The binder, a nanobody, covers a surface of the winged helix DNA-binding domain-containing protein where a helix runs into a loop, beside a second helical stretch rich in charged side chains.

Target sequence: MTREQQRDPGADGAAPDAYPTNGLDDTVHQRHRLGILTIAAEVERVEVAYLRDALELTAGNLSRHVSVLEEADLVEVEKGYHGRRPRTWIRITEAGRRALHAELDALQELLRRHRQAGAAH

Starting nanobody: QVQLQESGGGLVQPGGSLRLSCAASGFDFSLYAMSWVRQAPGEGREWVSSISWNGGITYYADSVKGRFTIARDNVKNTLYLLMDSLKSDDTAVYYCARGNPPFYYQASSWGQGTQVTVSS

Here is the predicted structure of the unmutated complex.
């Protein structure tokens, strides 16, 4: 008999893999990167100047966070022009949308558990 | 290829109701905010309503608040607009679009639209 014994059903129901912070993603879970992804998800593309103003970032700081997201394939950078002025846009990828949704789901579950714990007090 | 196909329009009397549908294909519908936009004869396109990717947040133009309801079914890849208490000013071709227009100044794709005519 080589089959391992079945686990206790109650112990599996308490498994650590269900804890909501396990679903948080270090690439997404940073206040500026979460802000970039949330704004970009509402539109087809968003201009860098808009993000800089909305998130109150310097150009250098915004560029660093965009680079982190781009390296993770969560956004794409698109360069072009409006008239003769150069413009840069950020477009969230479908991978970026999936990562954002997973992050928001994990945060929603954490909030749900916190409210339940407070009510049980 | 993004494809959007609107349906459900028709001729109704003032105070009537209609339900519009938009069938989406060629992209992962569940990942995107969606909008309804309308265009009356001789006018530009006017944003009507938007809904977040999961349906959790809805937005309405002031002209339709309390009368129109936006909804989505991410299993059927379909966007809906329930229109109640219709007025003659609601007469337009209605289009669905990908995105949330308060931040979006260009439609990525348009279907043929569906005509709604409110006539006394």
């Amino acid at each position: 008999m080589t089959r391992e014994q079945q686990r206790d059903p109650g112990a599996d129901g308490a498994a650590p893999d269900a804890y909501p912070t396990n679903g948080l993603d270090d690439t997404v879970h940073q206040r500026h990167r979460l802000g970039i992804l949330t704004i970009a998800a509402e539109v087809e593309r968003v201009e860098v100047a808009y993000l800089r103003d909305a998130l109150e970032l310097t150009a250098g700081n915004l560029s660093r966070h965009v680079s982190v997201l781009e390296e993770a394939d969560l956004v794409e950078v698109e360069k072009g022009y409006h008239g003769r002025r150069p413009r840069t846009w950020i477009r969230i990828t479908e991978a970026g949308r999936r990562a954002l949704h997973a992050e928001l789901d994990a945060l929603q579950e954490l909030l749900r558990r916190h409210r339940q714990a407070g009510a049980a007090h | 290829q993004v494809q959007l196909q609107e349906s459900g329009g028709g001729l109704v009397q003032p105070g009537g109701s209609l339900r519009l549908s938009c069938a989406a294909s060629g992209f992962d519908f569940s990942l995107y905010a969606m909008s309804w936009v309308r265009q009356a004869p001789g006018e530009g396109r006017e944003w009507v309503s938007s809904i977040s990717w999961n349906g959790g947040i809805t937005y309405y133009a002031d002209s339709v608040k309390g009368r129109f309801t936006i909804a989505r079914d991410n299993v059927k890849n379909t966007l809906y607009l329930l229109m109640d208490s219709l007025k003659s000013d609601d007469t337009a071709v209605y289009y669905c679009a990908r995105g949330n227009p308060p931040f979006y100044y260009q439609a990525s794709s348009w279907g043929q639209g569906t005509q709604v005519t409110v006539s006394s």

Numbering is sequential along each chain and follows no antibody scheme. Nothing here rests on binding measurements; every structure and outcome is predicted.

## Mutant 1

Problem: Binder Leu31 in CDR1 rests against target Glu94, Arg97, Arg98 and His101, and binder Ser108 in CDR3 against target Glu44. What do p.Leu31Trp and p.Ser108His do?

Solution: Predicted affinity decreases sharply from that of the starting design, which remains the running best. No reliable pose emerges. Tryptophan may overfill leucine's space, though either substitution could be responsible.

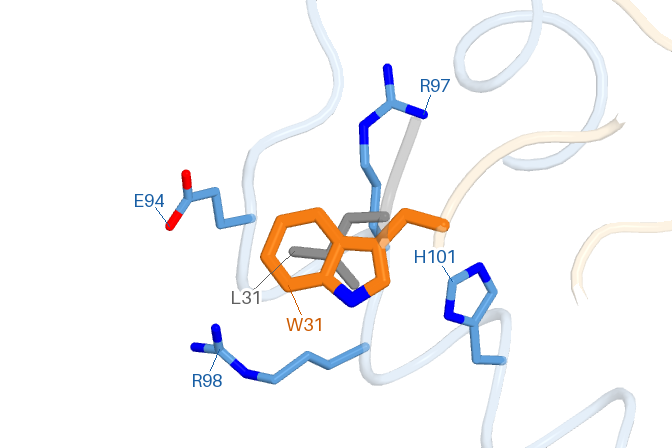
Binder p.Leu31Trp is shown with the old side chain gray, the new one orange, and target Glu94, Arg97, Arg98 and His101 blue. The close-ups each come from a single predicted structure, whose polar contacts are dashed; the description keeps to bonds found in a majority of the models.

## Mutant 2

Problem: Binder Asp28 in CDR1 sits near the similarly charged target Glu94, while binder Trp53 in CDR2 leans on target His101. How do p.Asp28Ala and p.Trp53Val fare?

Solution: The pair underperforms badly in silico and cannot be placed confidently. Losing the broad indole ring probably outweighs any relief of repulsion.

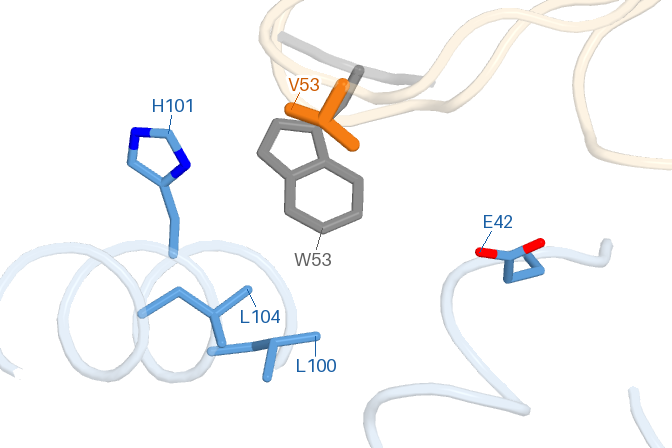
Binder p.Trp53Val appears with target Glu42, Leu100, His101 and Leu104.

## Mutant 3

Problem: What happens when p.Trp53Leu alone changes that contact with target His101?

Solution: It is predicted to diminish binding greatly. The pose becomes uncertain, suggesting that a branched hydrophobic group cannot replace a flat ring against histidine.

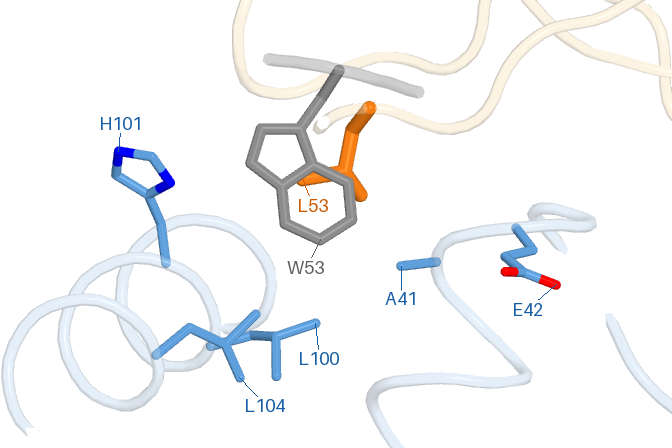
Target Ala41, Glu42, Leu100, His101 and Leu104 frame binder p.Trp53Leu.

## Mutant 4

Problem: Binder Tyr32 hydrogen-bonds to target Glu94 and touches target Arg97. Binder Asn100 hydrogen-bonds to target Glu42, including backbone to backbone. What follows from p.Tyr32Phe with p.Asn100Phe?

Solution: Predicted affinity decreases steeply, and no dependable complex is modelled. Both substitutions remove hydrogen-bonding groups facing glutamates, a plausible cause.

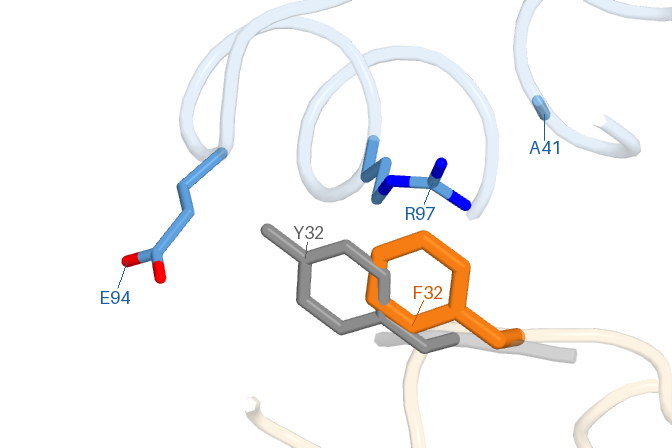
Binder p.Tyr32Phe is drawn beside target Ala41, Glu94 and Arg97.

## Mutant 5

Problem: Binder Ser30 in CDR1 only grazes target His101. What is the effect of p.Ser30Phe?

Solution: The mutant underperforms severely in silico, with no settled pose. So faint a contact does not explain this; the ring may crowd the interface or distort CDR1.

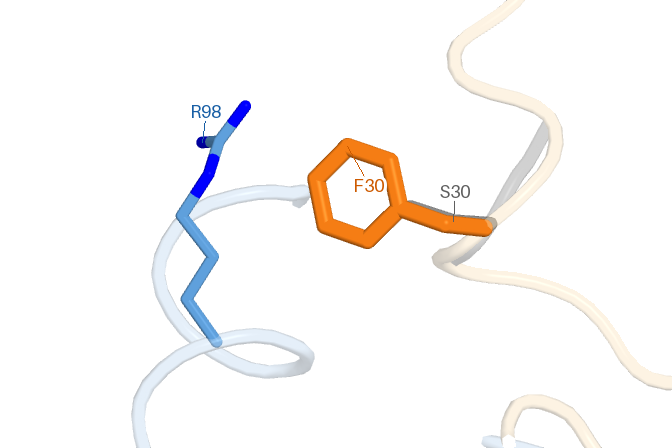
Binder p.Ser30Phe appears with target Arg98.

## Mutant 6

Problem: Binder Asp28 faces target Glu94, while binder Gly99 and Tyr104 in CDR3 respectively brush target Glu42 and rest on target Val43. How do p.Asp28Thr, p.Gly99Asn and p.Tyr104Thr fare together?

Solution: Predicted affinity increases, and all three enter the running best. Thr28 hydrogen-bonds to target Glu94. Asn99 nestles against target Glu42 and Val43, hydrogen-bonding to the target's Val43 backbone, Glu44 and Arg97. Thr104 has no lasting contact. The new bonds and relieved repulsion probably outweigh the lost packing, though individual contributions are not separated here.

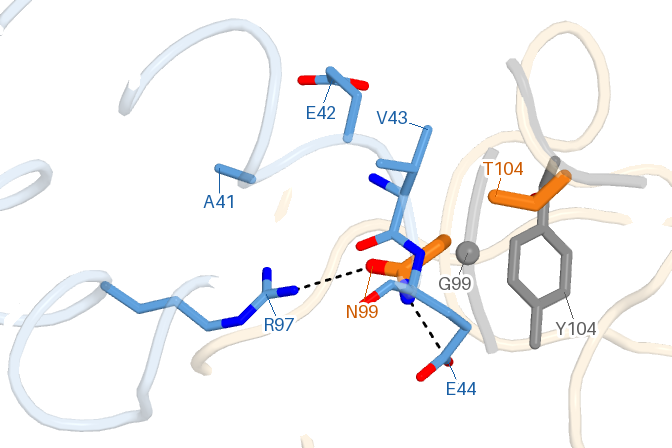
Binder p.Gly99Asn and p.Tyr104Thr are shown with target Ala41, Glu42, Val43, Glu44 and Arg97.

## Mutant 7

Problem: Binder Ala107 in CDR3 has no consistent target contact. Does p.Ala107Asp matter?

Solution: It is predicted to boost binding and is carried forward. Asp107 merely skims target Glu44, but target Glu94 gains a backbone hydrogen bond with binder Thr28 and packing from binder Tyr32. The benefit may therefore be indirect.

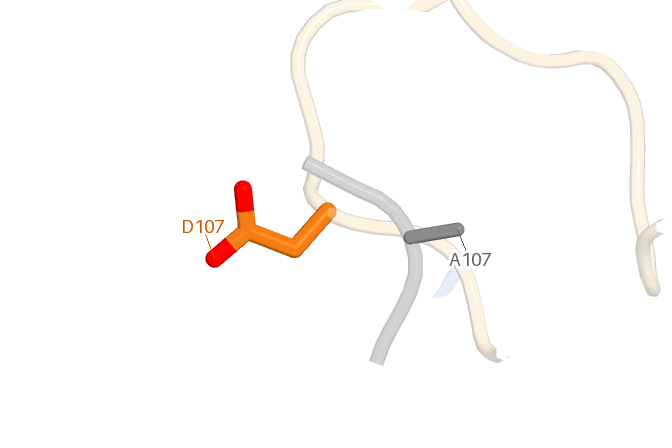
Binder p.Ala107Asp is shown with no target residue near enough to draw.

## Mutant 8

Problem: Binder Phe27 and Ser108 lightly touch target Glu94 and Glu44 respectively, and binder Leu31 lies along the target helix from Glu94 to His101. What do p.Phe27Asn, p.Leu31Asp and p.Ser108Trp do?

Solution: Predicted affinity decreases greatly, leaving no trustworthy pose. Burying a charge in leucine's place could be costly, although the other substitutions may contribute.

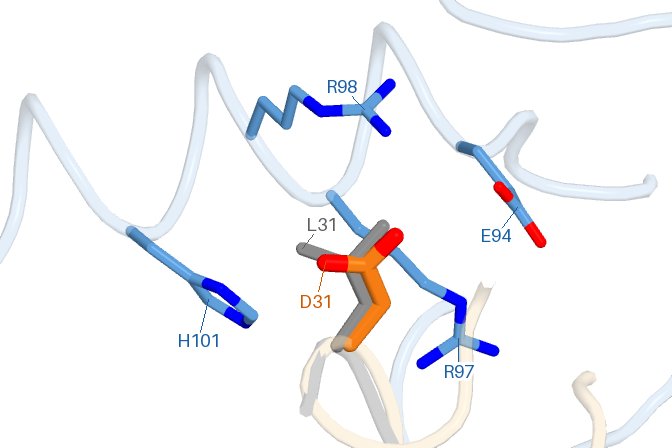
Binder p.Leu31Asp is overlaid on the earlier pose, beside target Glu94, Arg97, Arg98 and His101.

## Mutant 9

Problem: Binder Leu31 contacts target Arg97 and Arg98, among others, and binder Asn99 bonds to target Val43, Glu44 and Arg97. What of p.Leu31Lys with p.Asn99Asp?

Solution: In silico, this mutant underperforms the running best by a wide margin. Its placement is unresolved, but repulsion is plausible: lysine would face the arginines, and aspartate the target's Glu42 and Glu44.

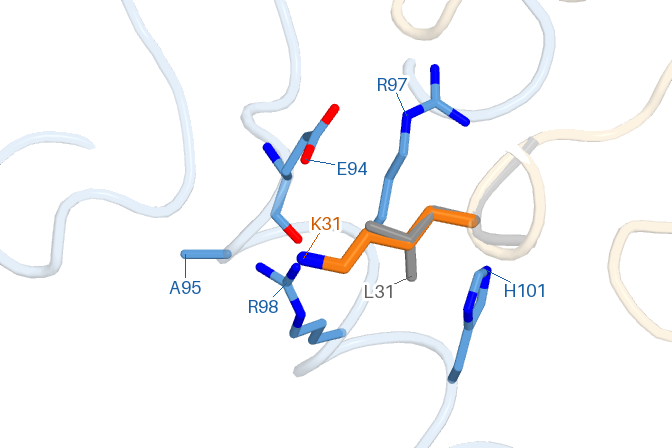
Binder p.Leu31Lys, laid onto the earlier pose, appears with target Glu94, Ala95, Arg97, Arg98 and His101.

## Mutant 10

Problem: Neither Pro102 nor Gln106 in the binder's CDR3 touches the target persistently. What comes of p.Pro102Arg with p.Gln106Glu?

Solution: The mutant outperforms the running best in silico and replaces it. Neither new residue holds a target contact, so direct contacts leave the gain unexplained. In this design, however, binder Asp107 forms a salt bridge with target Arg45, perhaps because CDR3 settles differently.

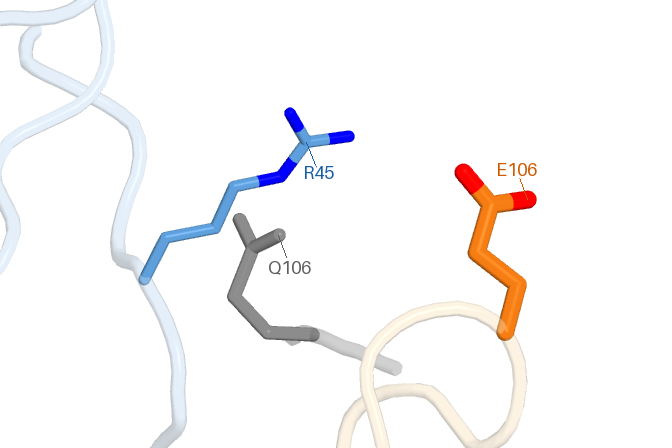
Binder p.Gln106Glu is shown near target Arg45, with the old binder laid onto the new pose.

## Mutant 11

Problem: Binder Trp53 leans on target His101, and binder Asp107 pairs with target Arg45. How do p.Trp53Tyr and p.Asp107Ala fare?

Solution: Predicted affinity decreases. Tyr53 keeps the histidine contact and adds a hydrogen bond to target Asp105, but Ala107 loses the salt bridge. That loss is a likely cause, consistent with mutant 7, though tyrosine's own effect is not isolated.

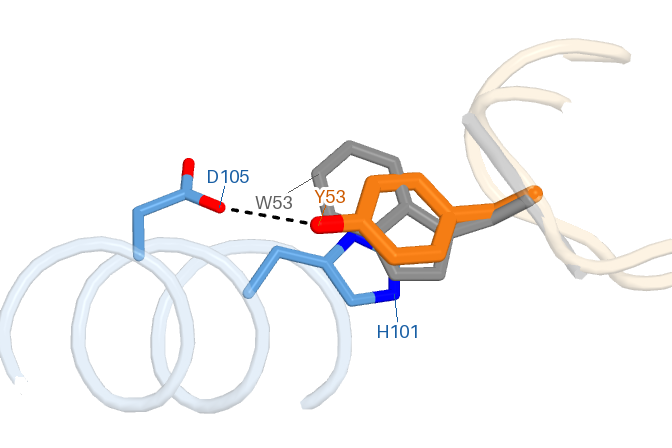
Binder p.Trp53Tyr appears beside target His101 and Asp105.

## Mutant 12

Problem: Binder Asn99 links the target's Val43 and Glu44 to its Arg97. What if the running best receives p.Asn99Gly along with p.Trp53Tyr and p.Asp107Ala?

Solution: The trio is predicted to diminish binding strongly. Gly99 scarcely reaches target Glu42, Tyr53 retains only its histidine packing, and binder Thr28 and Tyr32 lose some contact with target Glu94. The steeper fall than in mutant 11 suggests that Asn99 steadies the wider interface.

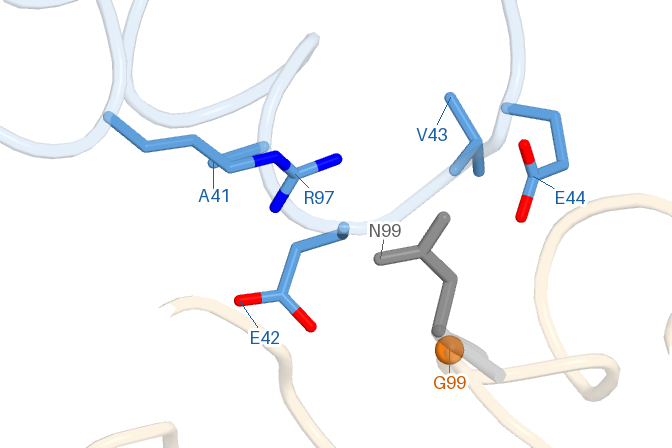
Target Ala41, Glu42, Val43, Glu44 and Arg97 frame binder p.Asn99Gly.

## Mutant 13

Problem: The binder's own Arg98, in CDR3, forms a salt bridge with target Glu44. What does p.Arg98Tyr do?

Solution: Predicted affinity decreases sharply. Tyr98 hydrogen-bonds to target Glu44 and binder Tyr105 meets target Val43, but binder Thr28 and Tyr32 lose hydrogen bonds to target Glu94. A neutral donor apparently cannot replace the charge pair.

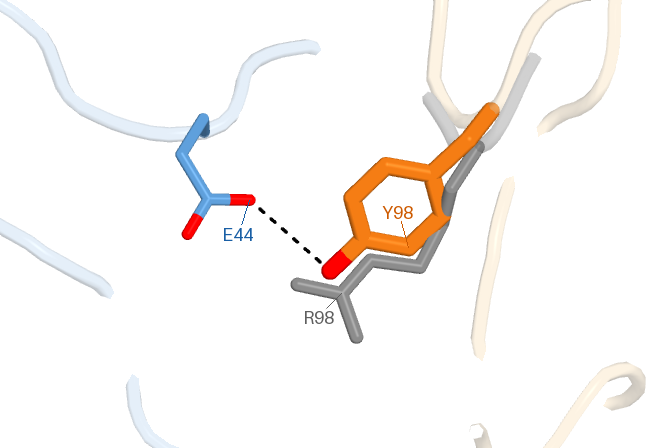
Binder p.Arg98Tyr is drawn with target Glu44.

## Mutant 14

Problem: With binder Trp53 against target His101, and binder Asn99 bonded to target Val43, Glu44 and Arg97, what follows from p.Trp53Leu and p.Asn99Phe?

Solution: The mutant underperforms heavily in silico and finds no convincing pose. Leucine alone was costly in mutant 3, so phenylalanine's share is unknown, though it cannot make asparagine's side-chain hydrogen bonds.

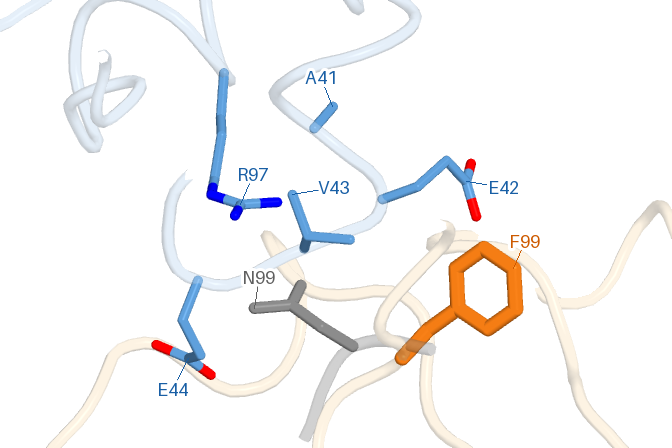
Binder p.Asn99Phe is overlaid on the earlier pose, among target Ala41, Glu42, Val43, Glu44 and Arg97.

## Mutant 15

Problem: Binder Tyr32 lies against target Glu94 and Arg97, hydrogen-bonding to the former. How does p.Tyr32His compare?

Solution: It is predicted to diminish binding. His32 touches only target Arg97, binder Thr28 loses its backbone bond to target Glu94, and binder Asn99 its bond to target Arg97. Histidine is probably too short to reach the glutamate.

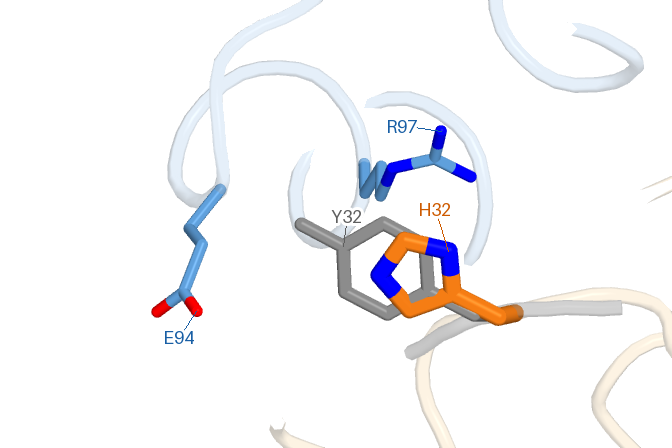
Binder p.Tyr32His appears with target Glu94 and Arg97.

## What the predictions favor

Mutant 10 is the overall best and far outperforms the starting design in silico. It carries p.Asp28Thr, p.Gly99Asn, p.Pro102Arg, p.Tyr104Thr, p.Gln106Glu and p.Ala107Asp.

Final nanobody: QVQLQESGGGLVQPGGSLRLSCAASGFTFSLYAMSWVRQAPGEGREWVSSISWNGGITYYADSVKGRFTIARDNVKNTLYLLMDSLKSDDTAVYYCARNNPRFTYEDSSWGQGTQVTVSS

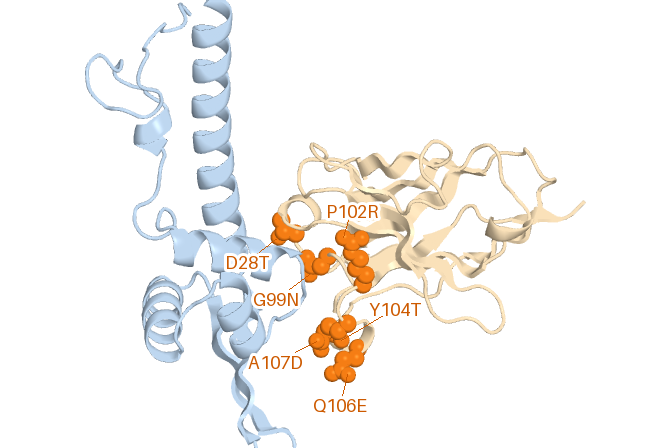
The final complex shows the target in pale blue, the binder in pale orange, and side chains that differ from the start as orange spheres.

Along the target helix, the predictions favor a moderately sized hydrophobic side chain at binder position 31, an aromatic ring at 53 against target His101, and neutral hydrogen-bond donors, binder Thr28 and Tyr32, facing target Glu94.

Around the target loop, they favor binder Asn99 as a polar hub, with complementary charges nearby: binder Arg98 for target Glu44, and binder Asp107 for target Arg45. Binder Asn100 pairs backbones with target Glu42, and binder Phe103 covers target Val43.

In the binder, they disfavor a bulky ring at 30, histidine at 32, aliphatic residues at 53, loss of charge at 98 and glycine at 99. Charge or extra bulk at 31 also looks unfavorable, although that evidence comes only from combined substitutions.